# Mutating a minibinder against mouse macrophage mannose receptor 1

The target is a C-type lectin domain of mouse macrophage mannose receptor 1.

Target sequence: FYGHCYYFESSFTRSWGQASLECLRMGASLVSIETAAESSFLSYRVEPLKSKTNFWIGMFRNVEGKWLWLNDNPVSFVNWKTGDPSGERNDCVVLASSSGLWNNIHCSSYKGFICK

Starting binder sequence: SVNLDNLIEGFVREQMYEGISVAEAMKEIKKDLNLSKEEYIKRLEKLLKRTGLKLSPEELKKVYKVAEEEN

The two are predicted to dock like this:
Amino acid sequence: FYGHCYYFESSFTRSWGQASLECLRMGASLVSIETAAESSFLSYRVEPLKSKTNFWIGMFRNVEGKWLWLNDNPVSFVNWKTGDPSGERNDCVVLASSSGLWNNIHCSSYKGFICK
Amino acid sequence: SVNLDNLIEGFVREQMYEGISVAEAMKEIKKDLNLSKEEYIKRLEKLLKRTGLKLSPEELKKVYKVAEEEN
């Protein structure tokens, strides 16, 4: 998509931190979703996998309470599920494969992941 | 590209929530990123400054000792 290669892991689940390191070992990072067009592409790609898992993306909440991308790109596009972000200690973000929307959950949860 | 300081901060905080020591989390970081001793110390010191994390003298000794380990 626009010169980017994506890796979708739906067969193995990892915590957010483990998934971050897996992407890094491949020379990539957990995906940053920077535009509505990119979001639509990823939603199309994950929808057939909705029965398997939701997917970690590269957004996390830091100690100051700010939502950041791992690649430090500015956060300009968001696609939160209605009512999210919500909850204490839910500092990591999944892309919901059924909807393409984002929800925050505990970083120790086990999910699939997307590297970019 | 990934901002390594963001990755390290997020990873270490996750590990601490799970009861893993900072030394063990940073050991995995050093190995996975193949950091030199010098780069490891730089990243460790950035982590401590960014997070304000307070480590006991014993814990500080352990995290700095990781710098001497081969990857």

Every structure and binding outcome here is computed, and nothing has been measured.

## Candidate 1: Leu7Tyr/Glu9Ala/Gly10Lys/Asp32Pro

In the starting binder, our first incumbent, Leu7 rests against target Ser20, Glu9 hydrogen-bonds to the backbone of target Val63, and Gly10 grazes target Trp16 and Phe60. All three sit in helix 1, while Asp32 in helix 2 contacts target Leu21 and Arg25. With all four mutated, the prediction is a poorer binder than the incumbent.

No reliable bound arrangement emerges. Lysine may crowd the space glycine leaves, and proline may distort helix 2, but no single mutation can be blamed.

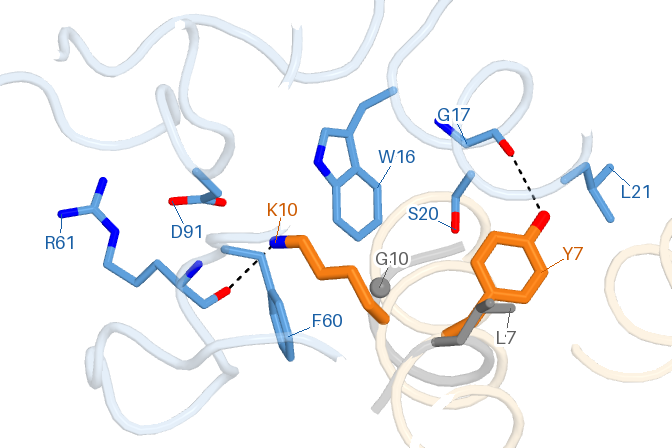
Leu7Tyr and Gly10Lys near target Trp16, Ser20 and Phe60, with old side chains gray, new ones orange and target residues blue. Dashes in these pictures mark polar contacts in a single prediction; the text counts only contacts that most of the models share.

## Candidate 2: Glu14Leu

Binder Glu14, in helix 1, hydrogen-bonds to target Ser15 and the Gly17 backbone, and leans on target Cys107. Leucine here sharply weakens predicted affinity.

The binder can no longer be placed with confidence. Leucine's side chain cannot accept hydrogen bonds, so the mutation probably removes a polar anchor.

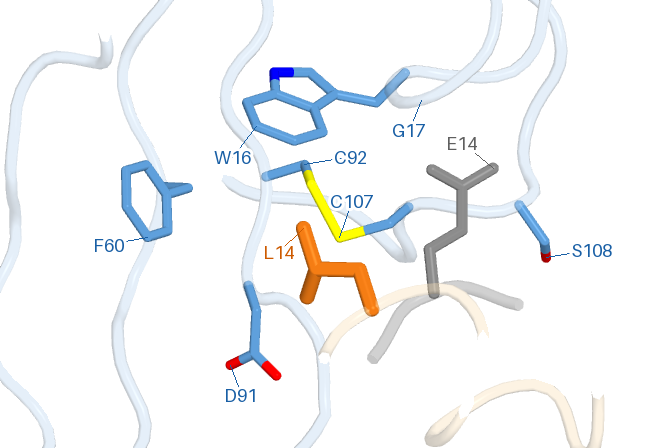
Glu14Leu beside target Trp16, Gly17 and Cys107.

## Candidate 3: Arg13Asp

Next door, binder Arg13 hydrogen-bonds to the target backbone at Arg61 and Asn62, touches target Asn62 and Val63, and forms a salt bridge with target Asp91. If it becomes aspartate, binding is expected to drop steeply.

The modelled complex is too uncertain to read. Beyond giving up arginine's contacts, the mutation puts a negative charge near target Asp91, and repulsion is a plausible cause.

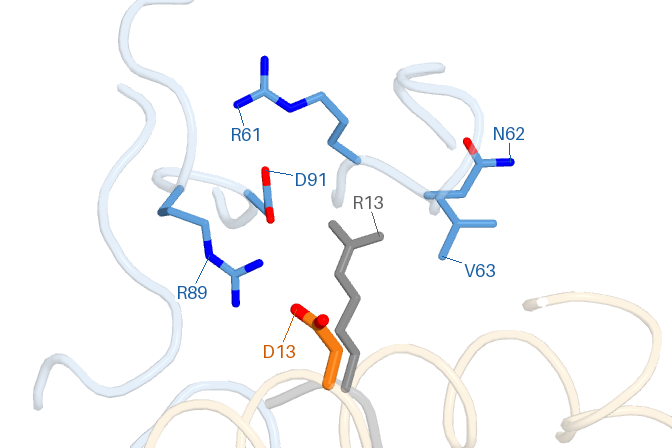
Arg13Asp with target Arg61, Asn62, Val63 and Asp91.

## Candidate 4: Glu24Lys

Binder Glu24 sits in helix 2 and makes no lasting contact with the target. Reversing its charge gives a design predicted to be on par with the incumbent, which stays in place.

The lysine also stays clear of the target, which probably explains the tolerance. Binder Leu7 picks up a contact with target Leu24, without evident benefit.

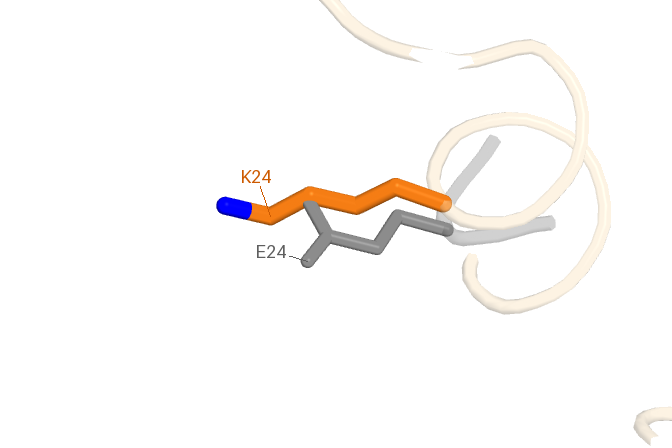
Glu24Lys, with no target residue near enough to draw.

## Candidate 5: Asn6Asp/Arg13Met/Gln15Lys/Ala23Ser

Binder Asn6, in helix 1, lies against target Phe60 and Leu70 and hydrogen-bonds to target Asp72 and the Trp69 backbone. Binder Arg13 links the target's Arg61 to Val63 stretch with Asp91, while Gln15 and Ala23 have no steady partners. Together, these mutations leave predicted affinity about where it is, and none is kept.

Asp6 still touches target Phe60 but sits near the like charge of target Asp72. Met13 holds no persistent contact, Lys15 brushes target Gln18, Ser23 stays clear, and binder Glu9 now rests on target Val63. Arginine at position 13 thus looks dispensable, although gains and losses may be cancelling.

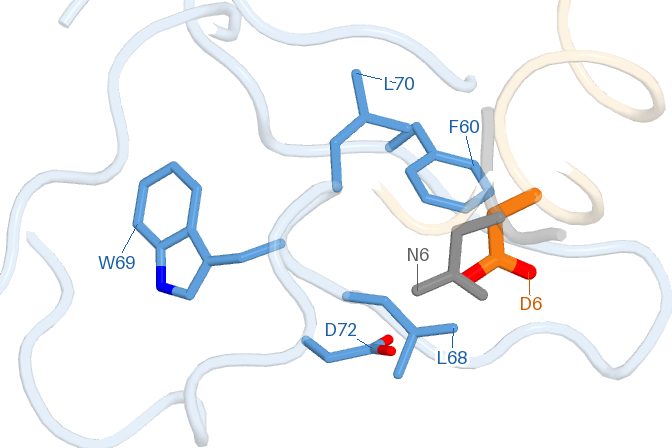
Asn6Asp among target Phe60, Trp69, Leu70 and Asp72.

## Candidate 6: Glu14Lys

This mutation reverses the charge of the binder glutamate that hydrogen-bonds to target Ser15 and Gly17. With lysine there, predicted binding falls a long way.

There is no trustworthy placement to inspect. Both a hydrophobic and a positive replacement fare badly, suggesting that this spot needs a hydrogen-bond acceptor for the backbone NH at the start of the target helix.

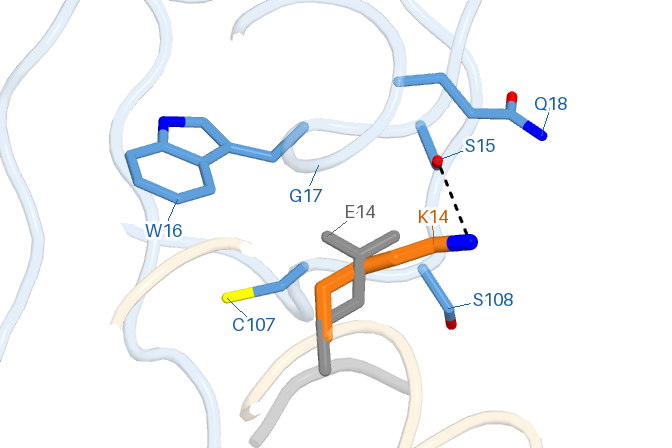
Glu14Lys near target Ser15, Gly17 and Cys107.

## Candidate 7: Thr51Val

Binder Thr51, in helix 3, touches target Val63, and valine swaps its hydroxyl for a methyl. The result is modelled as roughly equal to the incumbent, so threonine stays.

Val51 has no steady target contact, while binder Glu9 settles against target Val63. Binder Asn6 loses its contacts with target Trp69 and Leu70, and Arg13 its hydrogen bond to target Asn62. These interactions may be individually minor.

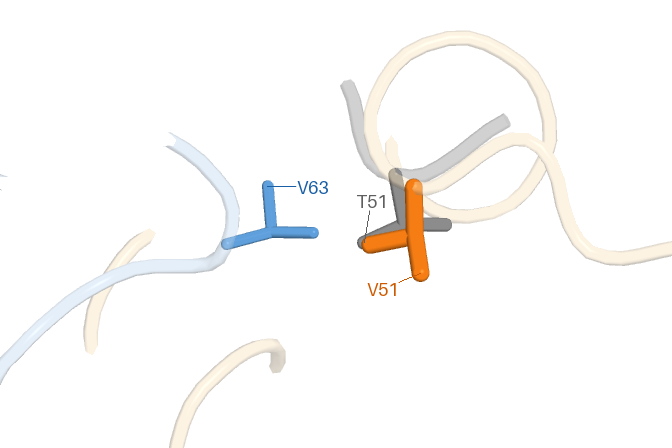
Thr51Val next to target Val63.

## Candidate 8: Glu9Lys

Binder Glu9 reaches from helix 1 to hydrogen-bond with the backbone of target Val63. Changing it to lysine greatly reduces computed affinity.

The prediction settles on no dependable complex. Lysine cannot replace a carboxylate as the partner of a backbone NH. Neither can the alanine in candidate 1, so losing this bond may contribute to both results.

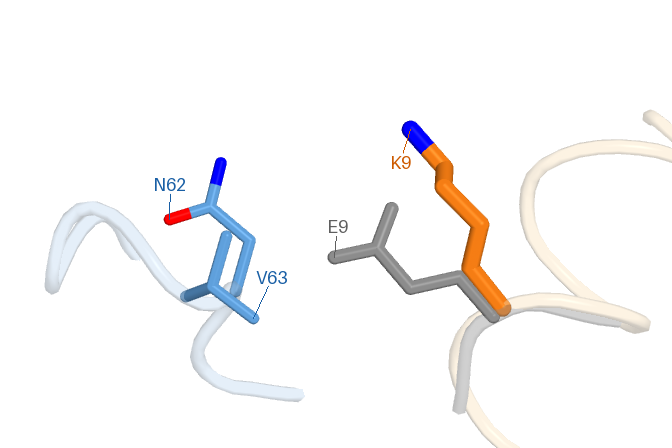
Glu9Lys beside target Asn62 and Val63.

## Candidate 9: Leu4Tyr/Glu18His/Asp32Ile/Leu33Phe

Binder Leu4 skims target Leu24, and binder Leu33 sits against that same leucine. Glu18 hydrogen-bonds to target Ser108, while Asp32 touches target Leu21 and pairs with target Arg25. If all four are replaced, expected binding goes down heavily.

The binder's position becomes uncertain, so the cause is open. Isoleucine cannot keep the salt bridge, and the larger aromatics may crowd the target helix, but neither effect is isolated.

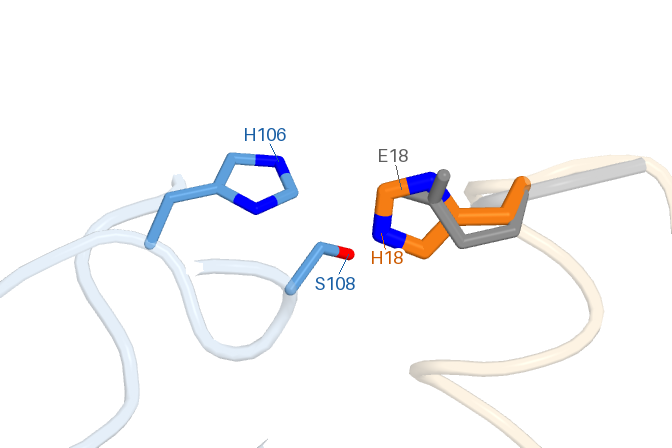
Glu18His near target His106 and Ser108, with the variant laid onto the earlier design's pose.

## Candidate 10: Tyr17Lys

Binder Tyr17, late in helix 1, lies against target Arg89 and His106. The lysine version is predicted to match the incumbent and is not adopted.

Lys17 trades those contacts for a salt bridge with target Asp91, and binder Arg13 loses its hydrogen bond to target Asn62. The new charge pair plausibly just offsets the losses.

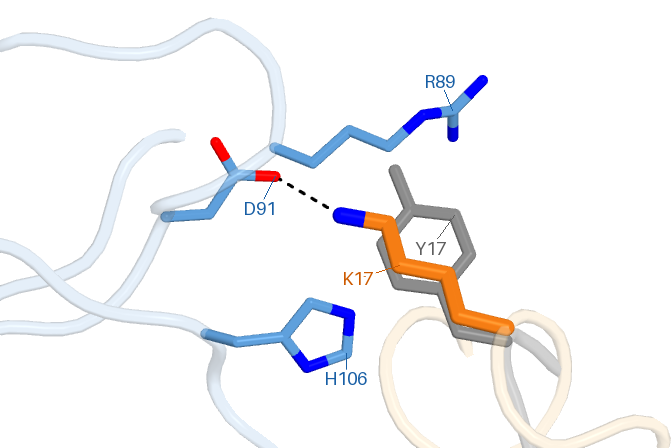
Tyr17Lys with target Arg89, Asp91 and His106.

## Candidate 11: Asp32Glu

Binder Asp32 rests on target Leu21 and forms a salt bridge with target Arg25. Lengthening it by a methylene improves predicted affinity, making this the new incumbent.

Glu32 has the same partners, so the contacts alone do not explain the gain. Extra reach may ease the salt bridge geometry, and glutamate generally suits a helix better than aspartate.

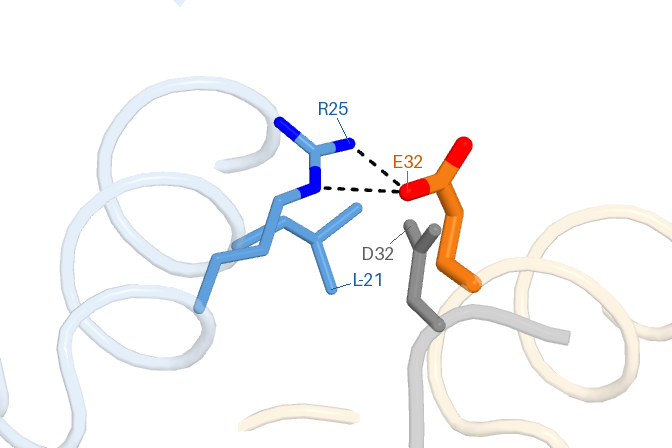
Asp32Glu beside target Leu21 and Arg25.

## Candidate 12: Tyr17Arg

With Glu32 in place, binder Tyr17 still lies against target Arg89 and His106. If arginine replaces it, predicted binding goes up, and the mutation is carried forward.

Arg17 forms a salt bridge with target Asp91, and it also lies along target Arg89 and hydrogen-bonds to its backbone. Lysine supplies only the salt bridge. The broader guanidinium group may therefore add enough to outweigh the nearby positive charge of target Arg89.

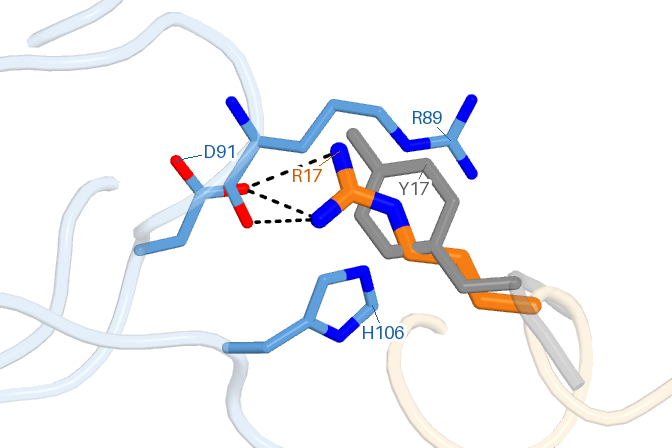
Tyr17Arg among target Arg89, Asp91 and His106.

## Candidate 13: Asn3Ile

Binder Asn3, in the N-terminal loop, makes a backbone-to-backbone hydrogen bond with target Leu70 and also hydrogen-bonds to target Asp72. Isoleucine gives a much poorer predicted binder than the incumbent.

Ile3 touches target Ser29 and Asn71 instead, and both hydrogen bonds vanish. Binder Val2 shifts from target Ser29 and Leu70 to Asp72, and binder Asn6 loses its bond to that aspartate. Leu7 gains contacts with target Leu21 and Leu24, but these apparently cannot replace the polar network that positions the loop.

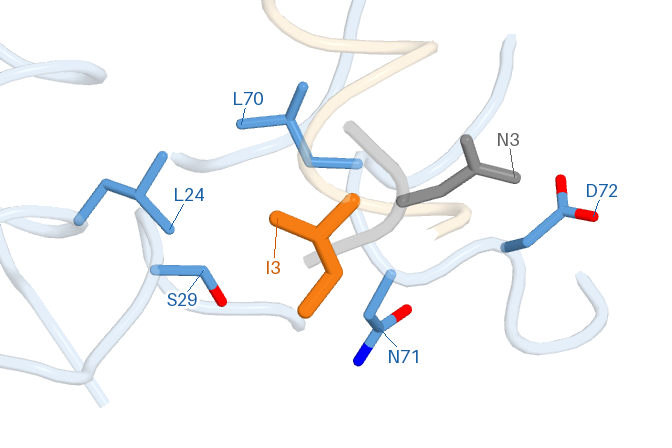
Asn3Ile near target Ser29, Leu70, Asn71 and Asp72.

## Candidate 14: Phe11Met

Binder Phe11, in helix 1, covers Gly17 and Leu21 on the target helix. Methionine leaves modelled affinity essentially unchanged, so phenylalanine remains.

Met11 keeps only target Leu21. Binder Leu7 moves from target Ser20 to Leu70, Val2 lets go of that leucine, and Arg13 loses its bond to target Asn62. A flexible hydrophobic side chain seems sufficient at position 11.

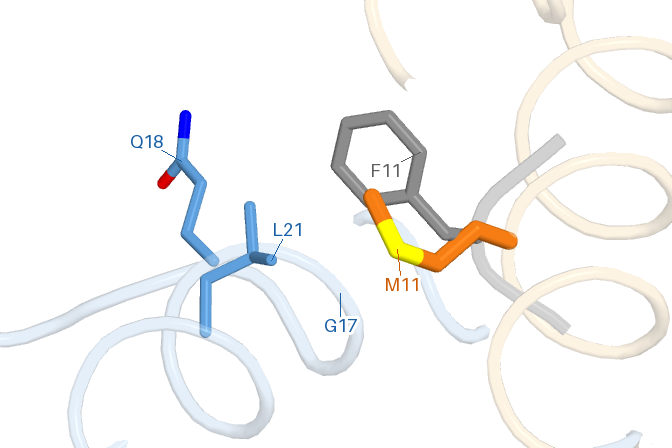
Phe11Met over target Gly17, Gln18 and Leu21.

## Candidate 15: Leu4Val

Binder Leu4, at the start of helix 1, makes only glancing contact with target Leu24. Shorten it to valine and binding is predicted to go down.

Val4 has no steady contact with the target, and binder Val2 loses target Leu70. That loss is tolerated in candidate 14, so valine's shorter reach or lower helix propensity may matter more.

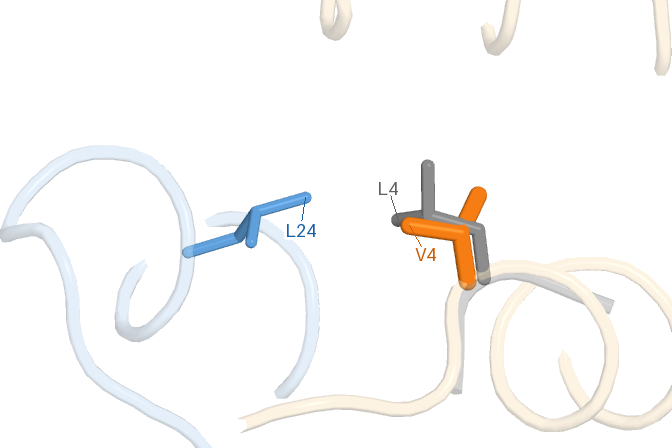
Leu4Val next to target Leu24.

## Candidate 16: Val2Pro

Binder Val2, in the N-terminal loop, nestles among target Leu24, Ser29 and Leu70. The proline variant is predicted to be the better binder and becomes the incumbent.

Pro2 touches target Leu24 and Ser29 and adds no partner, so contacts do not account for the improvement. Its ring may hold the loop closer to its bound shape.

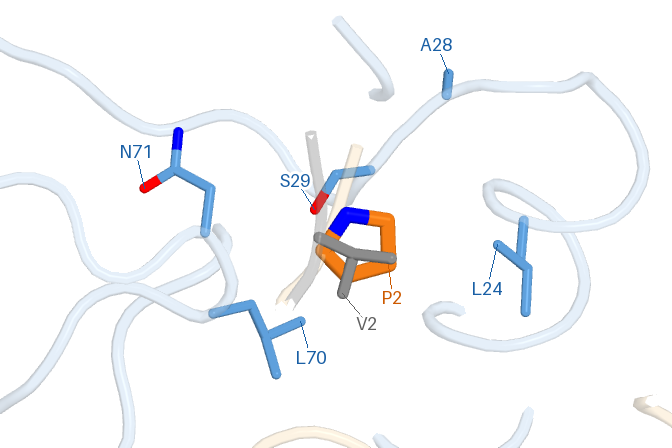
Val2Pro among target Leu24, Ser29 and Leu70.

## Candidate 17: Lys62Glu

Binder Lys62 lies in helix 4, without a regular target partner. Switching it to glutamate leaves expected affinity much as it is, and the incumbent stands.

Glu62 does not engage the target either, so the charge here probably matters little.

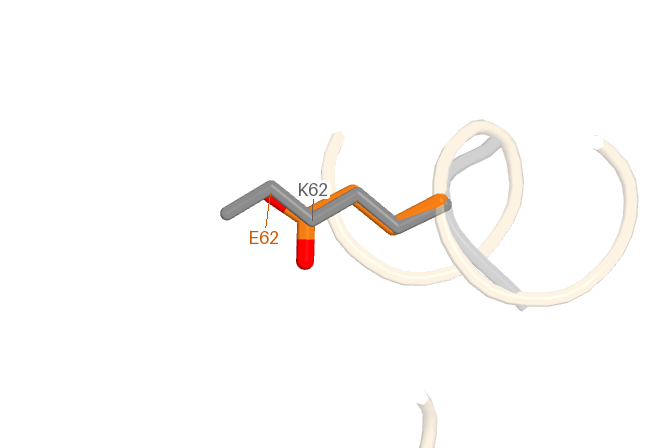
Lys62Glu, with no target residue in drawing range.

## Candidate 18: Asn6Tyr/Arg13Met/Met16Val/Glu24Lys

In the incumbent, Asn6 touches target Phe60 and Leu70 and hydrogen-bonds to target Asp72 and the Trp69 and Leu70 backbone. Arg13 engages target Val63, Asp91 and the Arg61 backbone, while binder Met16 and Glu24 have no steady contacts. With all four mutations applied, predicted binding rises, and the set is kept.

Tyr6 spreads across target Phe60, Leu68, Leu70 and Asp72 and retains a hydrogen bond to the aspartate. Met13 touches only target Val63, and Val16 and Lys24 remain unengaged. Elsewhere, binder Arg50 gains a salt bridge with target Glu64, and Glu9 settles on target Val63 as Thr51 leaves it. Asn3 fits less closely against target Asp72, and Arg17 loses its hydrogen bond to target Arg89.

Tyrosine covering a hydrophobic patch is an attractive explanation, especially as Glu24Lys alone makes little difference. No candidate isolates Asn6Tyr, however, so the credit belongs to the combination.

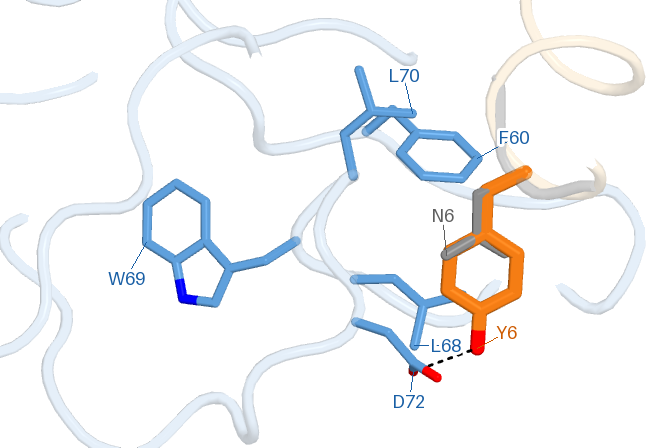
Asn6Tyr with target Phe60, Leu68, Leu70 and Asp72.

## What this target wants from a binder

The best design is candidate 18, which carries Val2Pro/Asn6Tyr/Arg13Met/Met16Val/Tyr17Arg/Glu24Lys/Asp32Glu and is predicted to bind far better than the start, in a confidently modelled complex.

Final binder sequence: SPNLDYLIEGFVMEQVREGISVAKAMKEIKKELNLSKEEYIKRLEKLLKRTGLKLSPEELKKVYKVAEEEN

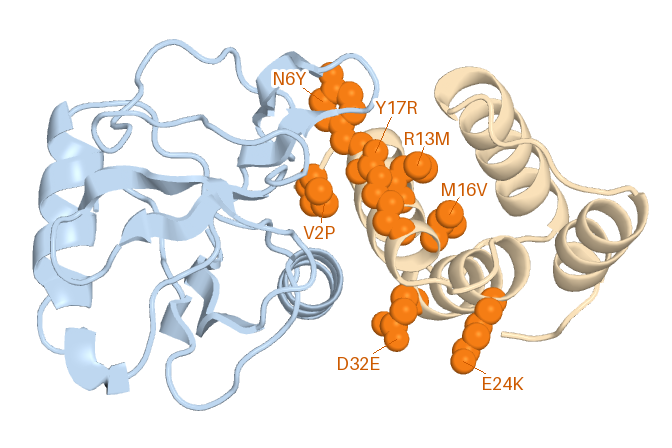
The whole final complex, with the target pale blue, the binder pale orange and side chains that differ from the start as orange spheres.

The predictions favor an interface built on the binder's N-terminal loop and helix 1, with polar anchors that engage the target backbone. These are Asn3 at target Leu70 and Asp72, Glu9 at target Val63, and Glu14 at target Ser15 and Gly17. They also favor long charged side chains, with Arg17 facing target Asp91 and Glu32 reaching from helix 2 to target Arg25.

For nonpolar contact, the predictions prefer proline at binder position 2, leucine over valine at 4, and either phenylalanine or methionine at 11, against target Leu21. Tyr6 over target Phe60, Leu68 and Leu70, and Met13 on target Val63, are favored as part of a combination. Binder positions 24 and 62 tolerate either charge.

The predictions argue against hydrophobic replacements for Asn3 or Glu14, lysine at binder position 9 or 14, and aspartate at position 13, close to target Asp91.